# Fitting a nanobody to a Streptomyces SseB domain

How does a binder cover greasy side chains while also accommodating nearby charges and exposed backbone? This site, on an SseB protein N-terminal domain-containing protein from Streptomyces, mixes valines, prolines and phenylalanines with arginines, an aspartate and glycine loops.

Target sequence: MEQSGSVLAERIAERRRGVGDPRALVGEMRRSVLLVPVSGGGLWSVRSGGVRWVCGFTDEEALARFAELRTGRDRPMEYAALLGARIVDEVVPSLDEPGGLAVDVATEDGSMFFPPVVGIVPDSAAVDAGVPRGGDARGR

Starting nanobody: QVQLVESGGGLVQAGGSLRLSCAASGFTISFSPTYWYRQAPGKEREWVAAINDILDTIEYADSVKGRFTISRDNAKNTVYLQMNSLKPEDTAVYYCYVVDVGQYWGQGTQVTVSA

All structures and binding outcomes here are computational estimates, and none has been measured. Numbering runs sequentially along each chain, without an antibody scheme. Every swap is in the nanobody, and each candidate is compared with its parent, the best design so far.

## 1. N52->Y and I54->E

Is this CDR2 pair affinity-enhancing, affinity-reducing or neutral?

Strongly affinity-reducing, by prediction. In the parent, N52 grazes target V118 and D128, while I54 rests against target G119 and I120 and hydrogen-bonds through its backbone to target R23. The candidate has no reliable pose. Charge at a nonpolar contact may hurt, but so may the bulky tyrosine.

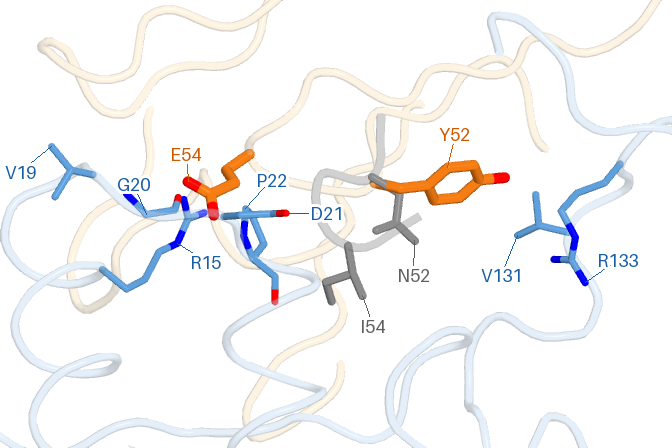
I54->E and N52->Y overlaid on the parent's pose near target R15, P22 and R133, with old side chains gray, new ones orange and target residues blue. Dashes in these pictures mark polar contacts in a single prediction; the discussion ignores those that don't recur across predictions.

## 2. Y35->V and I54->P

Do these swaps raise, lower or preserve binding?

They lower predicted binding sharply. Y35 in CDR1 hydrogen-bonds to target D128 and lies against target V131. Valine lacks that hydroxyl and reach, while proline restricts the CDR2 backbone. The new pose is uncertain, and neither swap can be singled out.

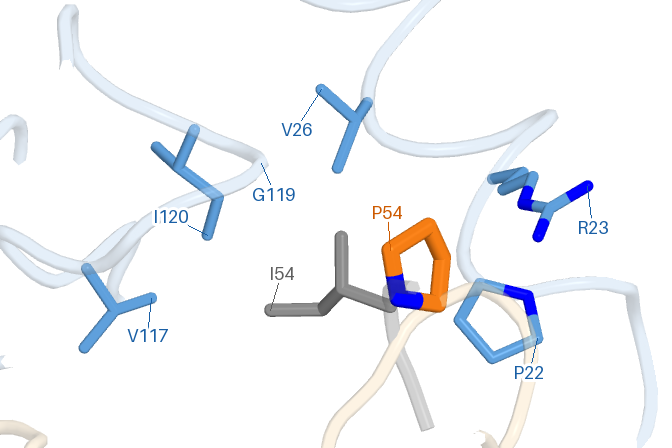
I54->P overlaid on the parent's pose near target R23, G119 and I120.

## 3. V99->L

What does this CDR3 swap mean for binding?

Binding is predicted to fall. V99 nestles against target V117 and V127. Leucine is also greasy but reaches farther, which may spoil a close fit, although the model cannot place the candidate dependably.

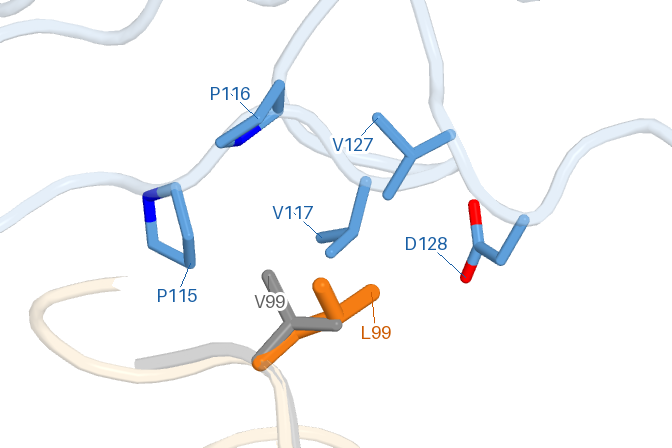
V99->L near target P116, V117 and V127.

## 4. Y97->K

Would this swap make the binder better?

Probably not; it looks worse in the model. Y97, at the base of CDR3, only brushes target V127, and the candidate's pose is unresolved. So light a contact explains little; the ring might help support the nanobody itself.

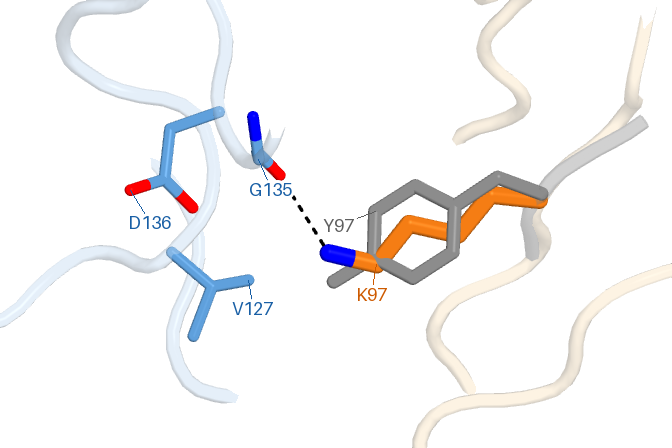
Y97->K near target V127, G135 and D136.

## 5. Y35->K and D100->F

How should this candidate rank against the parent?

Far below it in predicted binding. Lysine could in principle pair with target D128, but gives up the tyrosine ring beside target V131. Phenylalanine adds bulk where D100 in CDR3 skims target W53, F113 and P115. No trustworthy pose emerges, and either swap could be responsible.

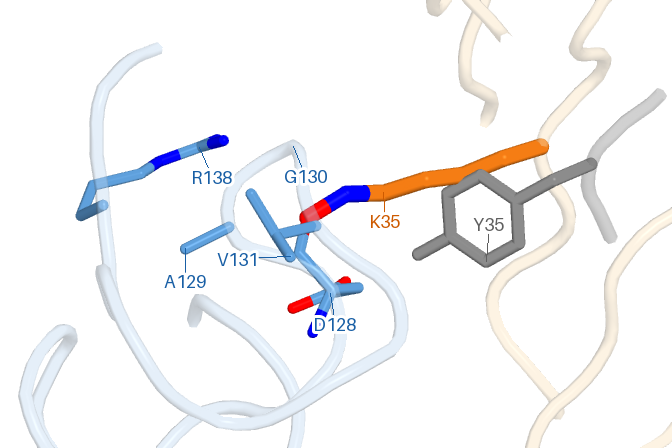
Y35->K near target D128 and V131.

## 6. F31->I

Does this CDR1 swap enhance affinity, reduce it or leave it alone?

It greatly enhances predicted affinity. F31 contacts target P22, L25, V26, F114, P115 and I120; isoleucine keeps P22 and F114 and adds R15. Elsewhere, binder V99 gains target P116 and binder L55 gains target R133, while the I54 backbone bond to target R23 disappears.

A smaller hydrophobic group may let the loops settle better, even though it touches less. This candidate becomes the parent.

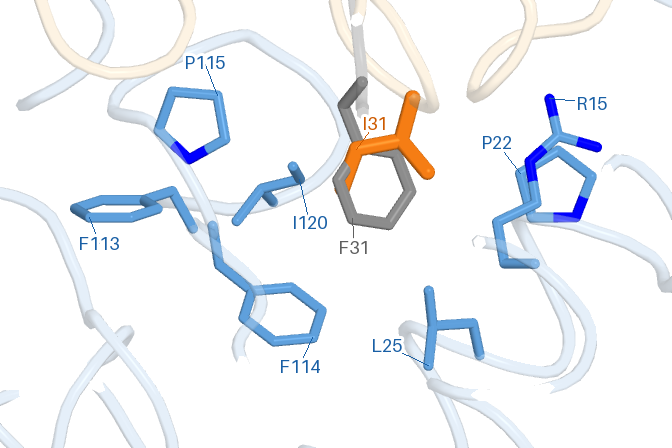
F31->I near target R15, P22 and F114.

## 7. V101->I

Does binding rise, fall or hold with this CDR3 swap?

It is expected to fall. Both side chains meet target F113, so the added carbon finds no new partner. Binder L55 loses target R133, while binder W47 gains it and binder D56 forms a salt bridge with target R23. These shifts do not clearly explain the decline.

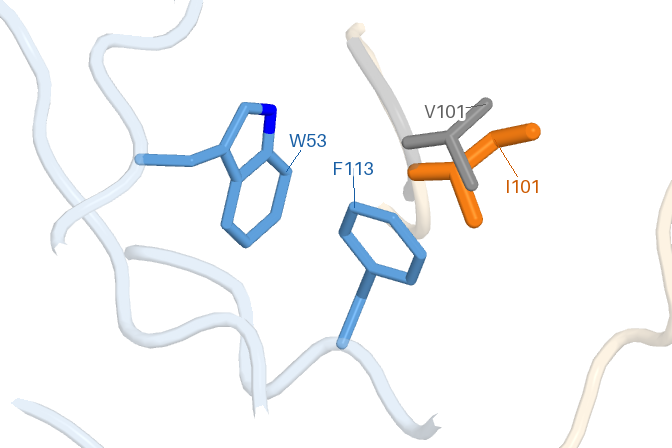
V101->I beside target W53 and F113.

## 8. T57->R and Q103->R

What is the binding consequence of these arginines?

Much weaker predicted binding. Position 57 in CDR2 has no lasting target contact before or after. In CDR3, R103 keeps the backbone-to-backbone bond with target G49 and the contact with target V127, but trades glutamine's bond to the target G50 backbone for contact with target V51. Binder R72 also approaches target R15, a like charge. Positive charge beside valines may be costly, though this pair cannot isolate the cause.

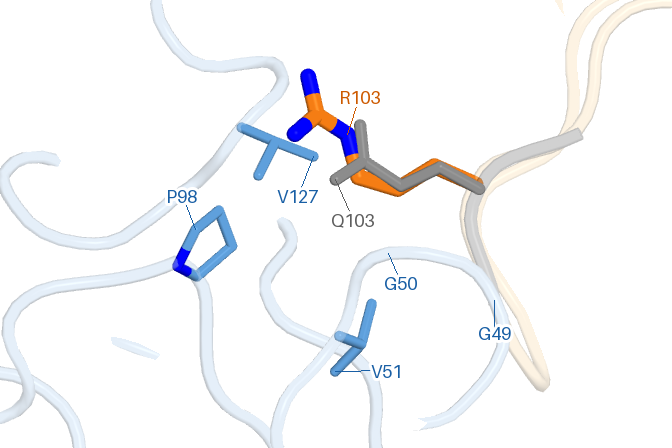
Q103->R near target G49, G50, V51 and V127.

## 9. L55->F

Is this CDR2 swap an improvement?

Probably not; the model rates it far worse. Phenylalanine retains leucine's contacts with target V118 and R133 and adds target G119, which binder I54 loses. The ring may be nudging its neighbour out of place.

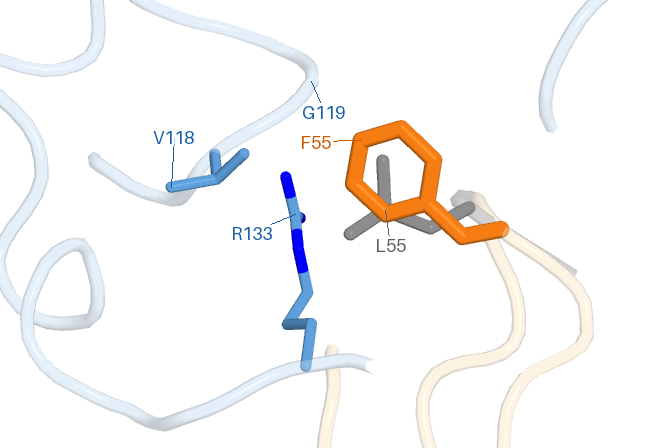
L55->F beside target V118, G119 and R133.

## 10. V101->I and Q103->R

Where does this combination stand relative to the parent?

Far below, by prediction. It alters the CDR3 residue touching target F113 and the one bonded to target G49 and G50, and yields no credible pose. Both swaps have appeared in weaker candidates, and combining them brings no rescue.

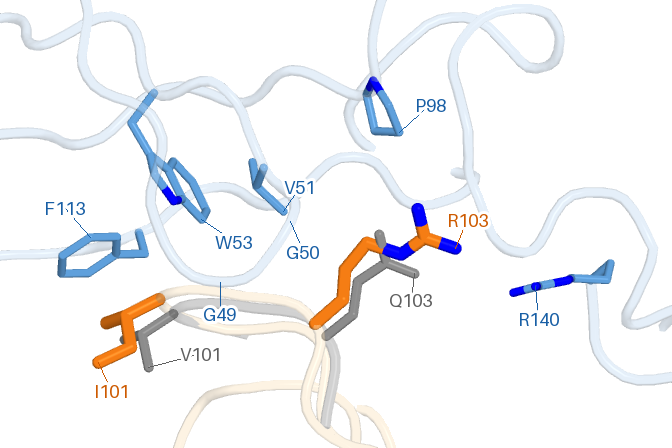
Q103->R and V101->I near target G49, V51 and F113.

## 11. Q103->R

On its own, is this swap affinity-enhancing, affinity-reducing or neutral?

Strongly affinity-reducing in the model. Arginine again keeps the bond to target G49, loses the one to G50 and lies against target V51 and V127. This swap thus suffices for a large drop, plausibly because its charge sits against nonpolar surface without an acidic partner.

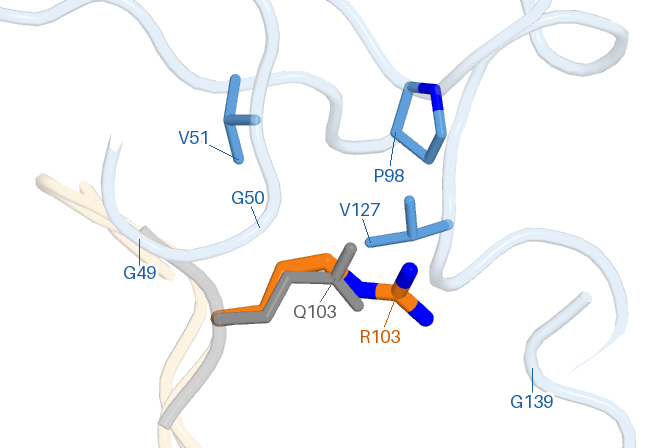
Q103->R near target G50, V51, P98 and V127.

## 12. D56->W and G102->M

Do these swaps strengthen, weaken or preserve binding?

They weaken computed binding greatly. D56 in CDR2 has no persistent target partner, while G102 in CDR3 lightly touches target S48, G49, V51 and W53. Methionine may need room or backbone angles unavailable there, but the pose is doubtful and tryptophan could also be at fault.

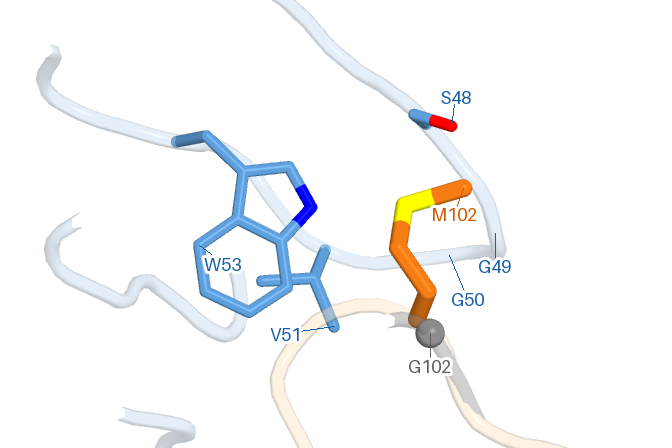
G102->M overlaid on the parent's pose near target S48, G49, V51 and W53.

## 13. S32->R and D56->S

What happens to binding with this pair?

Predicted binding drops steeply. S32 in CDR1 just reaches target P115, a surface perhaps unsuited to a long, charged side chain. D56->S also removes a negative charge near an arginine-rich site. With no settled pose, both explanations remain tentative.

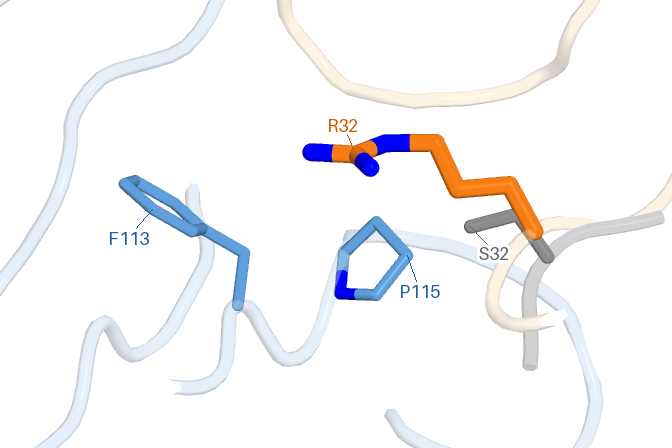
S32->R overlaid on the parent's pose near target F113 and P115.

## 14. T57->R and Q103->I

Would this pair make the binder better?

Probably, yes; predicted binding improves. I103 keeps the backbone bond to target G49, gives up target G50 and V127, and settles against target V51 and P98. R57 finds no stable partner, while binder I31 gains target I120.

Arginine at 103 also loses the G50 bond, so the contrast suggests that nonpolar fit matters more than that bond. Neither swap is tested alone, however. Both carry forward into the new parent.

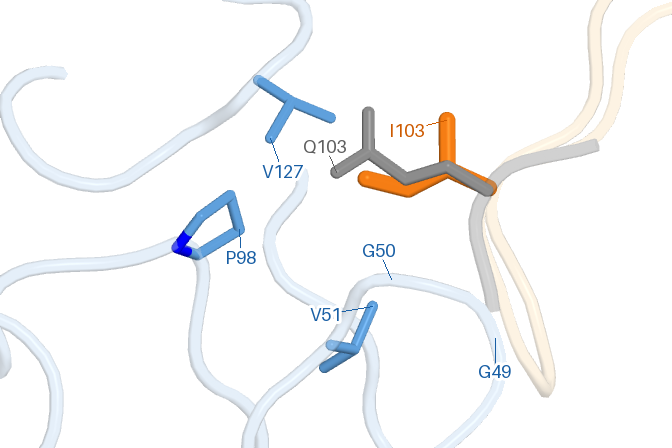
Q103->I near target G49, V51 and P98.

## 15. S30->R

How should this CDR1 candidate rank against the parent?

Above it in predicted binding. R30 preserves serine's backbone bond to target R15 and contact with target M112. It also lies along target R16 and hydrogen-bonds to that residue's backbone. These gains seem to outweigh the like charges meeting and the loss of binder E59's bond to the target G134 backbone. The swap is kept.

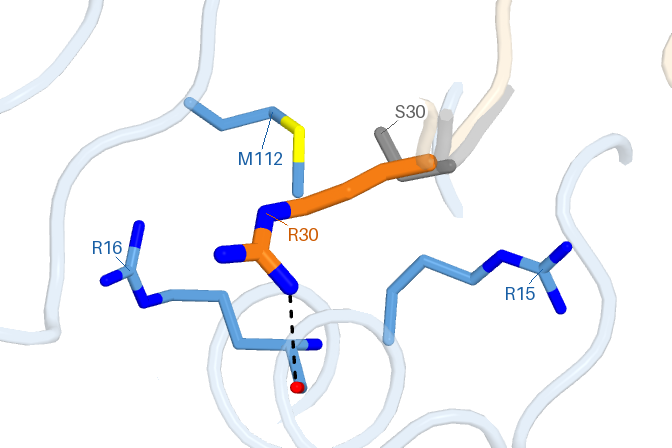
S30->R beside target R15, R16 and M112.

## What the predictions favor

The best design carries S30->R, F31->I, T57->R and Q103->I. It has a confidently modelled interface and is predicted to bind far better than the starting nanobody.

Final nanobody: QVQLVESGGGLVQAGGSLRLSCAASGFTIRISPTYWYRQAPGKEREWVAAINDILDRIEYADSVKGRFTISRDNAKNTVYLQMNSLKPEDTAVYYCYVVDVGIYWGQGTQVTVSA

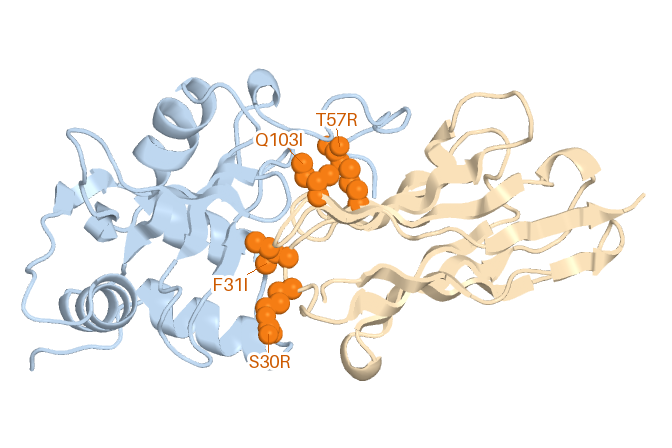
The final complex, with the target pale blue, the binder pale orange and side chains that differ from the start as orange spheres.

The predictions favor modestly sized aliphatic side chains on the target's nonpolar patches: binder I31 at P22 and F114, V99 at P116, V117 and V127, V101 at F113, I54 at G119 and I120, and L55 at V118. Binder I103 appears to suit target V51 and P98, though it arrives together with R57.

Polar groups seem most useful with a definite partner: binder Y35 with target D128, D53 with target R15, and R30 with the target R16 backbone. The backbone at binder 103 bonds to target G49. Binder P33, W47 and D53 go unvaried, so their importance is untested.

Extra bulk at binder positions 31, 55, 99 and 101 is disfavored, as are lysine at 97 and arginine at 103. Swaps at 32, 35, 52, 54, 56, 100 and 102 fare poorly only in pairs, so they call for caution rather than firm rules.